A binder for this site on RecN, a DNA repair protein from a Clostridiales bacterium, faced two chemical demands. The target's strands presented backbone groups in need of hydrogen-bond partners, while the side chains around them mixed hydrophobic patches with charges.

The target sequence: MDTGVSGRAAQKVAEKLAQVSRHKQVLCVTHLPQLAAMADSHFSVEKGERQGRTFTQVLQLDRAQRMAELARLTGGSKVTDALLQSAGELLDEAEAYRGKL

The starting minibinder, of 94 residues: QNFRRYHVAVLGGGNFNYNSFPPPPLSPVPESKIKKAAKKLKKKLKKIKKNTKKALIKIIKIIFDVVEAIKKDDDDDDDDDGGFIFAFAFDKPQ

The predicted pose of the binder on its target:
Amino acid sequence: MDTGVSGRAAQKVAEKLAQVSRHKQVLCVTHLPQLAAMADSHFSVEKGERQGRTFTQVLQLDRAQRMAELARLTGGSKVTDALLQSAGELLDEAEAYRGKL
Amino acid sequence: QNFRRYHVAVLGGGNFNYNSFPPPPLSPVPESKIKKAAKKLKKKLKKIKKNTKKALIKIIKIIFDVVEAIKKDDDDDDDDDGGFIFAFAFDKPQ
Repeated sequence: MDTGVSGRAAQKVAEKLAQVSRHKQVLCVTHLPQLAAMADSHFSVEKGERQGRTFTQVLQLDRAQRMAELARLTGGSKVTDALLQSAGELLDEAEAYRGKL
Repeated sequence: QNFRRYHVAVLGGGNFNYNSFPPPPLSPVPESKIKKAAKKLKKKLKKIKKNTKKALIKIIKIIFDVVEAIKKDDDDDDDDDGGFIFAFAFDKPQ
């Protein structure tokens, strides 16, 4: 089944960024799950307004949190067990790829 | 108001060489806005003297604010937000 050209392209970009990261430090702001999964450290950034004040919150995510976020990026509004399993596989595949570099 | 959530991927270890000038983003943006944002980014990053998690979080906030400013100035009802990538590569520390 074809999951779409953007998914394959996103993986190629993620792989290229990982290759660059052997020689440089890379910081990438993205909504693509393949790029987020390739991270050595994955942060969520939330920006909102409370009582007229703007807040920006940056949190470093552990594995469970990364899986939940990747599942949301992949599947939209609902996070299912299948999407969580796919997110875990994406993280494992990214780690394996980085380990080969 | 609803919070919007973004993701920042950091690759290549923990120490940033913030003396490096950030490269242009992968997505096209007007060059004049890139120059303004890069000047502000470089100035703010020079103040960061430590390579701690808190310093990394400050760097992320600064970069996110710059990215948002670039996107807002180019905002159009038909712009493509779903696939954007803003990647910055810094030289590794000596």

Both binder strands paired with target strands, and the binder's second helix lay across target L27, F43 and V58. All structures were predicted, and every effect came from comparing computed interfaces rather than from measurement. Each trial made swaps in the baseline, the best design up to that point.

## Trial 1

The swaps were H7N, F84V, I85M and F86L. In the first strand, H7 had touched target H42, E69 and L73. Loop residue F84 had rested on target V29 and H31. In the second strand, I85 had met target V13, L32 and L35, and F86 had paired with target V29.

Swapped into the baseline, the set did not alter predicted binding and was dropped. N7 traded target L73 for a hydrogen bond to E69, while V84 and M85 shifted to target C28 and V29. Gains may have offset losses.

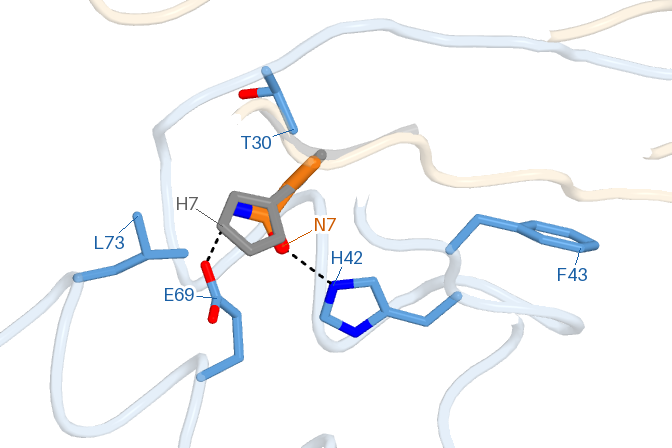
H7N beside target H42, E69 and L73, with the old side chain gray, the new one orange and target residues blue. In every panel, a dashed line is a polar contact in that particular model; some don't hold up in repeat predictions, and the text doesn't count them.

## Trial 2

Consider the loop swaps N2W, G13K, D81S and F84T. Of the old residues, only F84 had made firm contact, touching target V29 and H31 and hydrogen-bonding to T30.

The set tended to leave predicted binding alone and was not kept. W2 reached target G48 and E49, and the K13 backbone bonded to target Q25, but T84 only grazed the surface and S81 had no steady partner. These changes possibly cancelled.

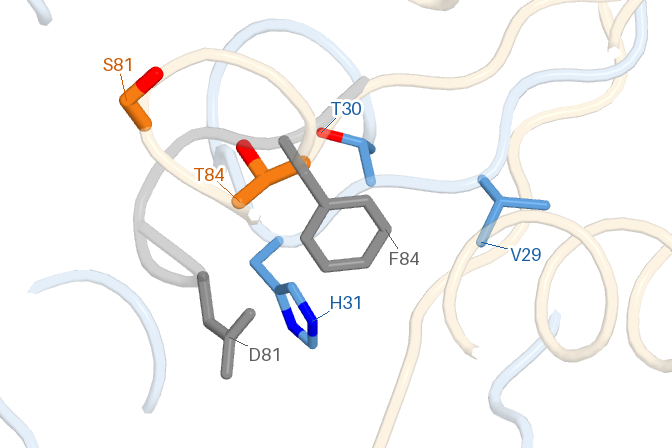
F84T and D81S near target V29, T30 and H31.

## Trial 3

One change was made to the second strand: F86L, where phenylalanine had paired with the backbone of target V29.

The predicted outcome for binding was no change, so the baseline stood. Leucine made the same hydrogen bond, suggesting that the ring was dispensable.

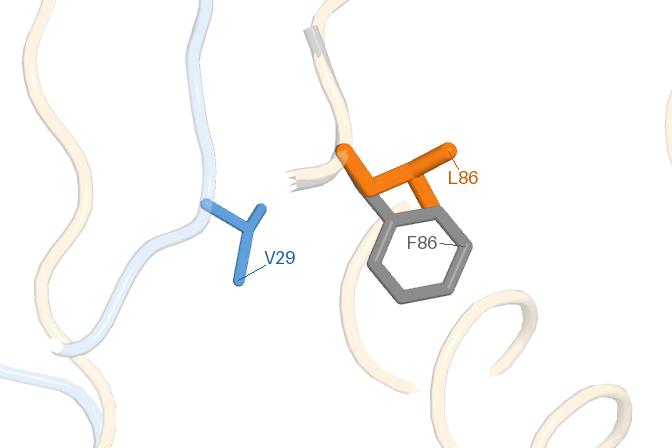
F86L beside target V29.

## Trial 4

This trial combined H7I, F16Y, K61I and F86K. H7 had hydrogen-bonded to target H42, loop residue F16 had covered target Q25 and L27, helical K61 had touched target T56 and V58, and F86 had paired with target V29.

The model indicated impaired binding, and the set was discarded. No reliable bound arrangement emerged. Isoleucine lacks histidine's hydrogen-bonding groups, which may have mattered, but no swap could be singled out.

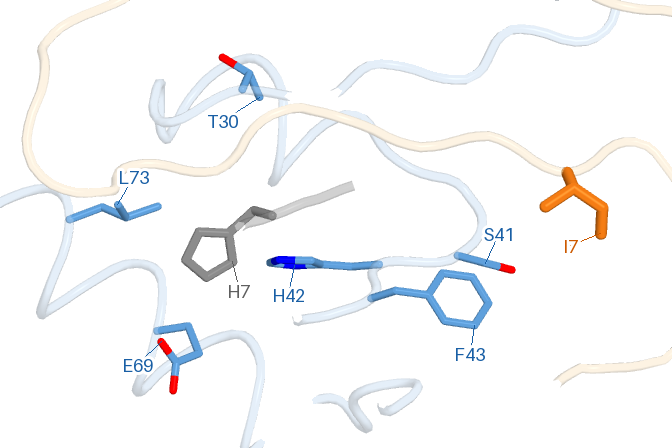
H7I, laid onto the baseline's pose, near target H42, E69 and L73.

## Trial 5

F16L replaced the loop residue that had lain against target Q25 and L27 and bonded to Q25 through its backbone.

Once it was introduced, the predicted interaction persisted at about the same strength, and F16 was retained. Leucine kept only the packing against target Q25, so the lost contacts probably contributed little.

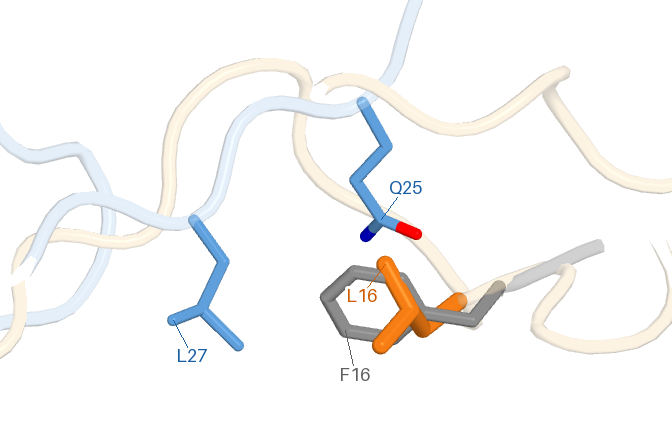
F16L beside target Q25 and L27.

## Trial 6

F88L altered a second-strand residue whose backbone had paired with target L27.

For this variant, the interface was predicted to bind no differently, leaving the baseline in place. The pairing survived, and binder L11 added a contact with target A39. Position 88 appeared to work mainly through its backbone.

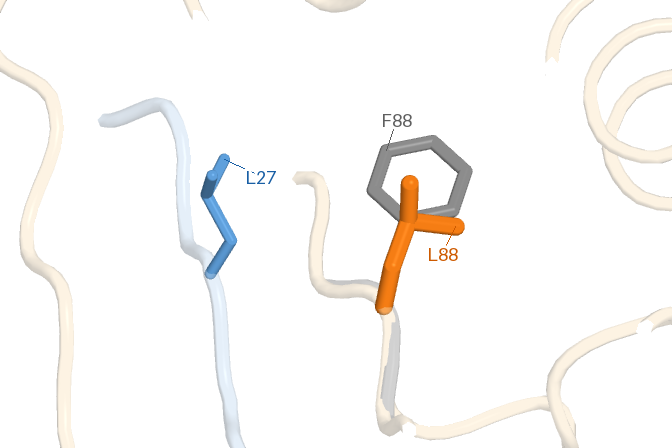
F88L beside target L27.

## Trial 7

The helix swaps I57L, I60R and I63L accompanied A89I in the second strand. Between them, the isoleucines had covered target V58, F43 and L27, while A89 had touched target K24.

Placed in the baseline, the swaps impaired predicted binding and were dropped. The binder could not be positioned with confidence. A charged arginine against hydrophobic target F43 and V58 was a plausible cause, though it was not tested alone.

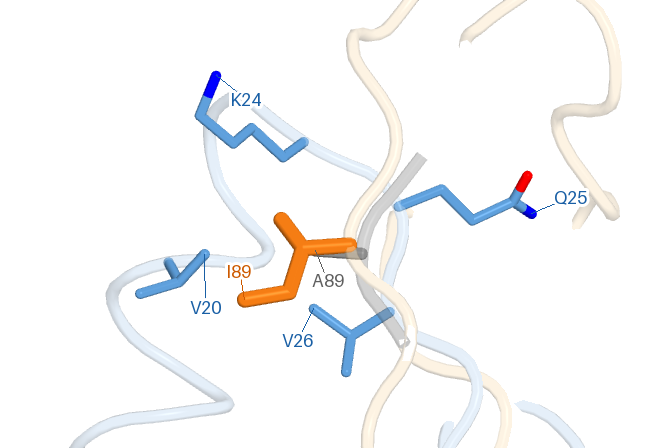
A89I near target V20, K24, Q25 and V26.

## Trial 8

Consider R4S, L11F, N15P and F84V. The backbones of R4 and N15 had bonded to target K47 and Q25, respectively. First-strand L11 had nestled among target A18, S21, V26 and M38, and F84 had touched target V29 and H31.

Predicted binding stayed about level, and none was kept. S4 preserved its bond, whereas P15 and V84 made only glancing contact. F11 exchanged target A18 and S21 for L17, L35 and A39, suggesting that this hydrophobic pocket could accommodate a ring.

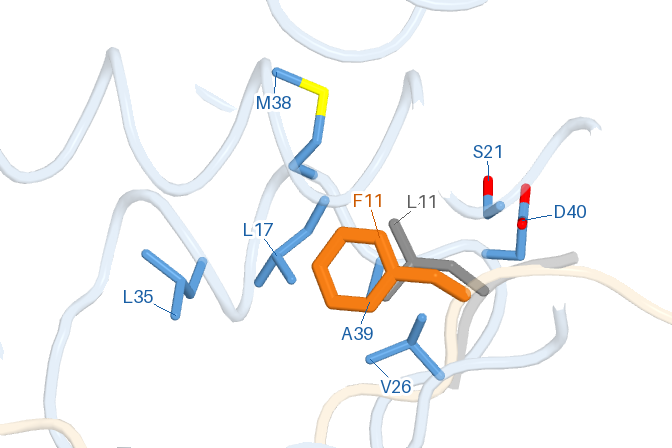
L11F among target L17, V26, L35, M38 and A39.

## Trial 9

One change was made just beyond the first strand: G12R. The glycine backbone had hydrogen-bonded to target D40.

The predicted outcome was a decline in binding, so glycine stayed. No dependable complex was available to explain it. The loop may have needed glycine's small size or its access to unusual backbone angles.

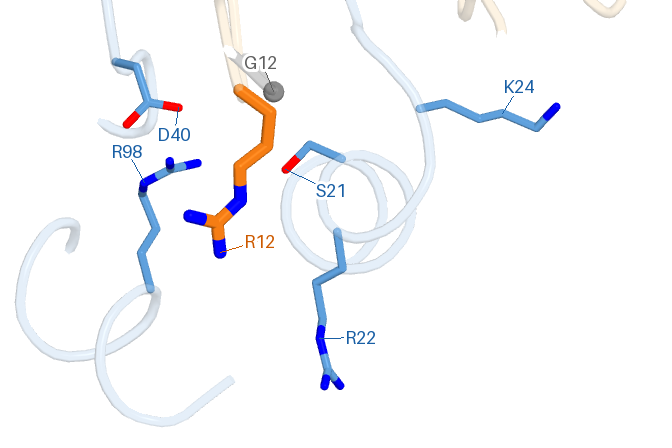
G12R near target S21, R22, K24 and D40.

## Trial 10

I63M changed a helix residue that had leaned on target L27.

The model returned essentially unaltered binding, and the baseline held. Methionine kept that contact, and binder L26 gained one with target L17. One hydrophobic side chain apparently served as well as the other.

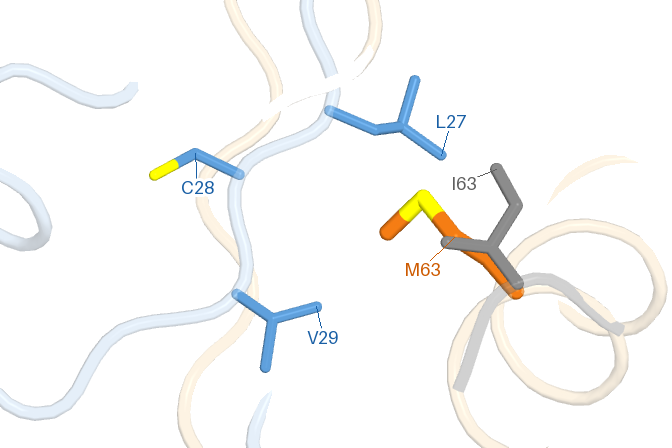
I63M beside target L27, C28 and V29.

## Trial 11

A89I was now tried alone. The small alanine had touched only target K24.

Once the swap was introduced, the predicted interaction strengthened, and this design became the baseline. Isoleucine reached target V20 as well as K24, probably filling hydrophobic space that alanine left open; its branched shape also suits strands. The decline in trial 7 therefore pointed toward the helix swaps.

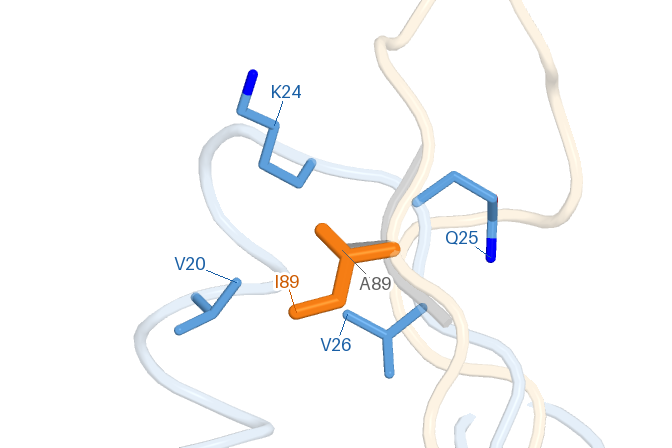
A89I beside target V20, K24, Q25 and V26.

## Trial 12

H7N replaced a histidine that had hydrogen-bonded to target H42 and rested against E69 and L73.

For this variant, the interface was predicted to bind worse, and histidine remained. Asparagine bonded to target H42 and E69 but lost L73, so an extra polar bond may not have repaid the ring's packing. Trial 1 had included this swap without a net penalty, but with companions and a different baseline.

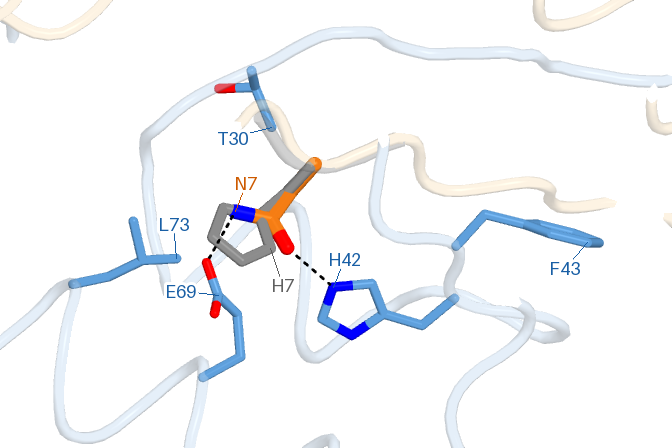
H7N among target T30, H42, E69 and L73.

## Trial 13

The swaps were H7D, L11F, F86L and K92R. H7 had touched target E69 and L73, L11 had met target A18, V26 and M38, and F86 had paired with target V29. Loop residue K92 had lain along target H23, K24 and Q25.

Swapped into the baseline, the set greatly impaired predicted binding and was rejected. D7 placed a negative charge beside target E69. F11 added target L17 and A39, L86 kept its pairing, and R92 lost target Q25. Repulsion at position 7 seemed the likeliest cause, since L11F and F86L had been tolerated earlier, although K92R could not be excluded.

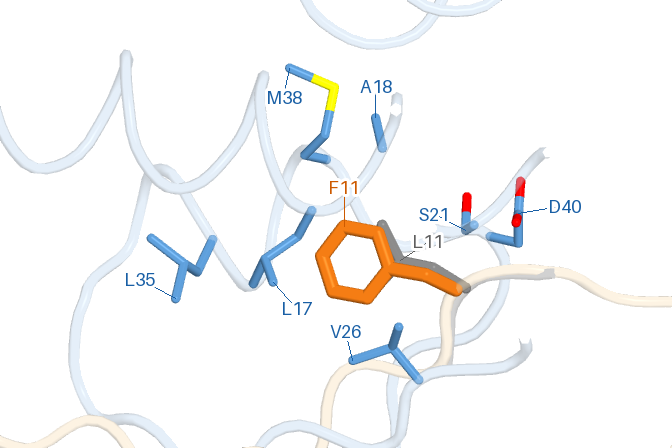
L11F among target L17, A18, V26 and M38.

## Trial 14

Consider R4A, F64V, V66I and I85M. R4 had paired with the backbone of target K47. In the helix, F64 had covered target V45 and K47, while V66 had no lasting target contact. I85 had touched target V13, L32 and L35.

Together they improved predicted binding greatly, and all four entered the baseline. A4 kept its pairing, V64 retained only target V45, I66 stayed off the interface, and M85 met target C28 and L35. Elsewhere, binder N2, I57 and I59 gained contacts with target E49, F43 and L27, respectively. The helix may have settled more favorably, but the contacts neither explained the size of the gain nor identified its source.

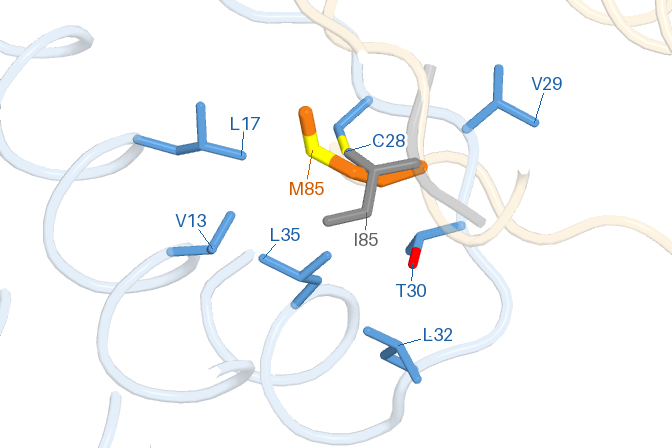
I85M near target V13, C28, L32 and L35.

## Trial 15

Four changes were made: F3W, A9D, L56F and A87N. In the strands, F3 had touched target E46, A9 target A39, and A87 target L17 and C28. Helical L56 had rested on target F43.

The predicted outcome was a steep decline in binding, and the baseline stood. W3 added target G48 and F55, F56 kept target F43, and N87 lost target C28. D9 bonded to the backbone of target A36 but sat against alanines. Burying its charge, perhaps along with polar N87, may have cost more than the new contacts returned.

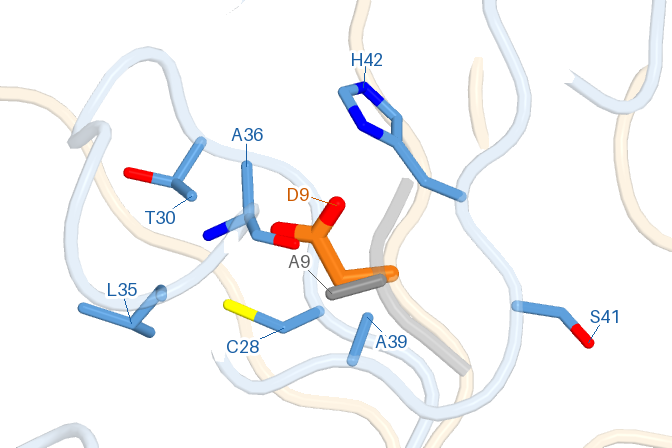
A9D near target C28, A36 and A39.

## Trial 16

This trial joined I59V, D65M, D81A and F84Y. In the helix, I59 had touched target L27, and D65 had formed a salt bridge with target K47. D81 had brushed target T3, while F84 now lay against target V5 and L32.

The model indicated severely impaired binding, and the set was discarded. No trustworthy arrangement was found. Removing the salt bridge or adding a hydroxyl beside hydrophobic residues could have contributed, but the cause remained unresolved.

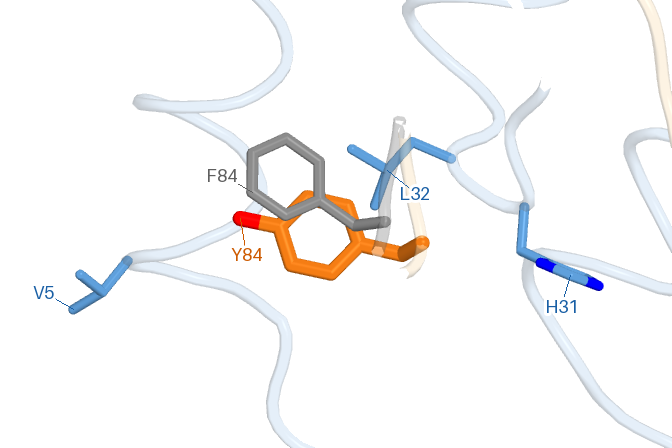
F84Y near target V5, H31 and L32.

## The final design

The best design came from trial 14, carried R4A, F64V, V66I, I85M and A89I, and was predicted to bind far better than the start.

Its sequence: QNFARYHVAVLGGGNFNYNSFPPPPLSPVPESKIKKAAKKLKKKLKKIKKNTKKALIKIIKIIVDIVEAIKKDDDDDDDDDGGFMFAFIFDKPQ

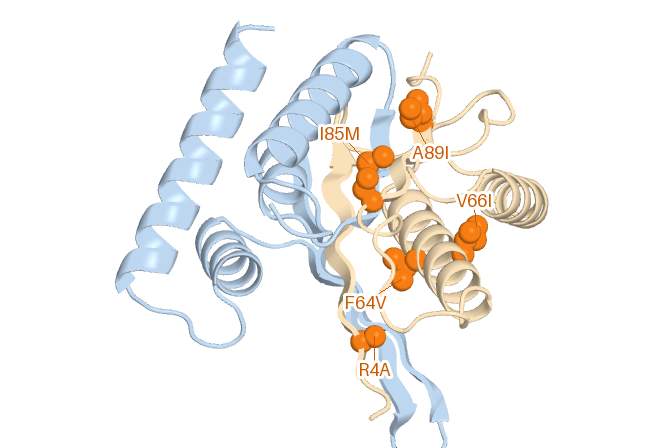
The whole final complex, with the target pale blue, the binder pale orange and side chains that differ from the start as orange spheres.

The predictions favored a binder built on backbone pairing through two strands, around positions 4–11 and 86–90. Leucine could replace phenylalanine at 86 or 88, but other side chains mattered more. Isoleucine at 89, reaching target V20, gave the only gain traced to one swap. Histidine was preferred at 7, beside target H42, E69 and L73, and glycine over arginine at 12. The best design also had alanine at 9 and 87 and larger hydrophobic residues at 11, 84 and 85.

On the helix, the favored design covered target L27, F43, V45 and V58 with hydrophobic residues at 56, 57, 59, 60, 63 and 64, and met target K47 with acidic residues at 65 and 68. The swaps of trial 14 were supported only as a group. With the same caution about combined swaps, the predictions favored avoiding negative charge at binder positions 7 and 9, and keeping charged residues off the helix's hydrophobic face.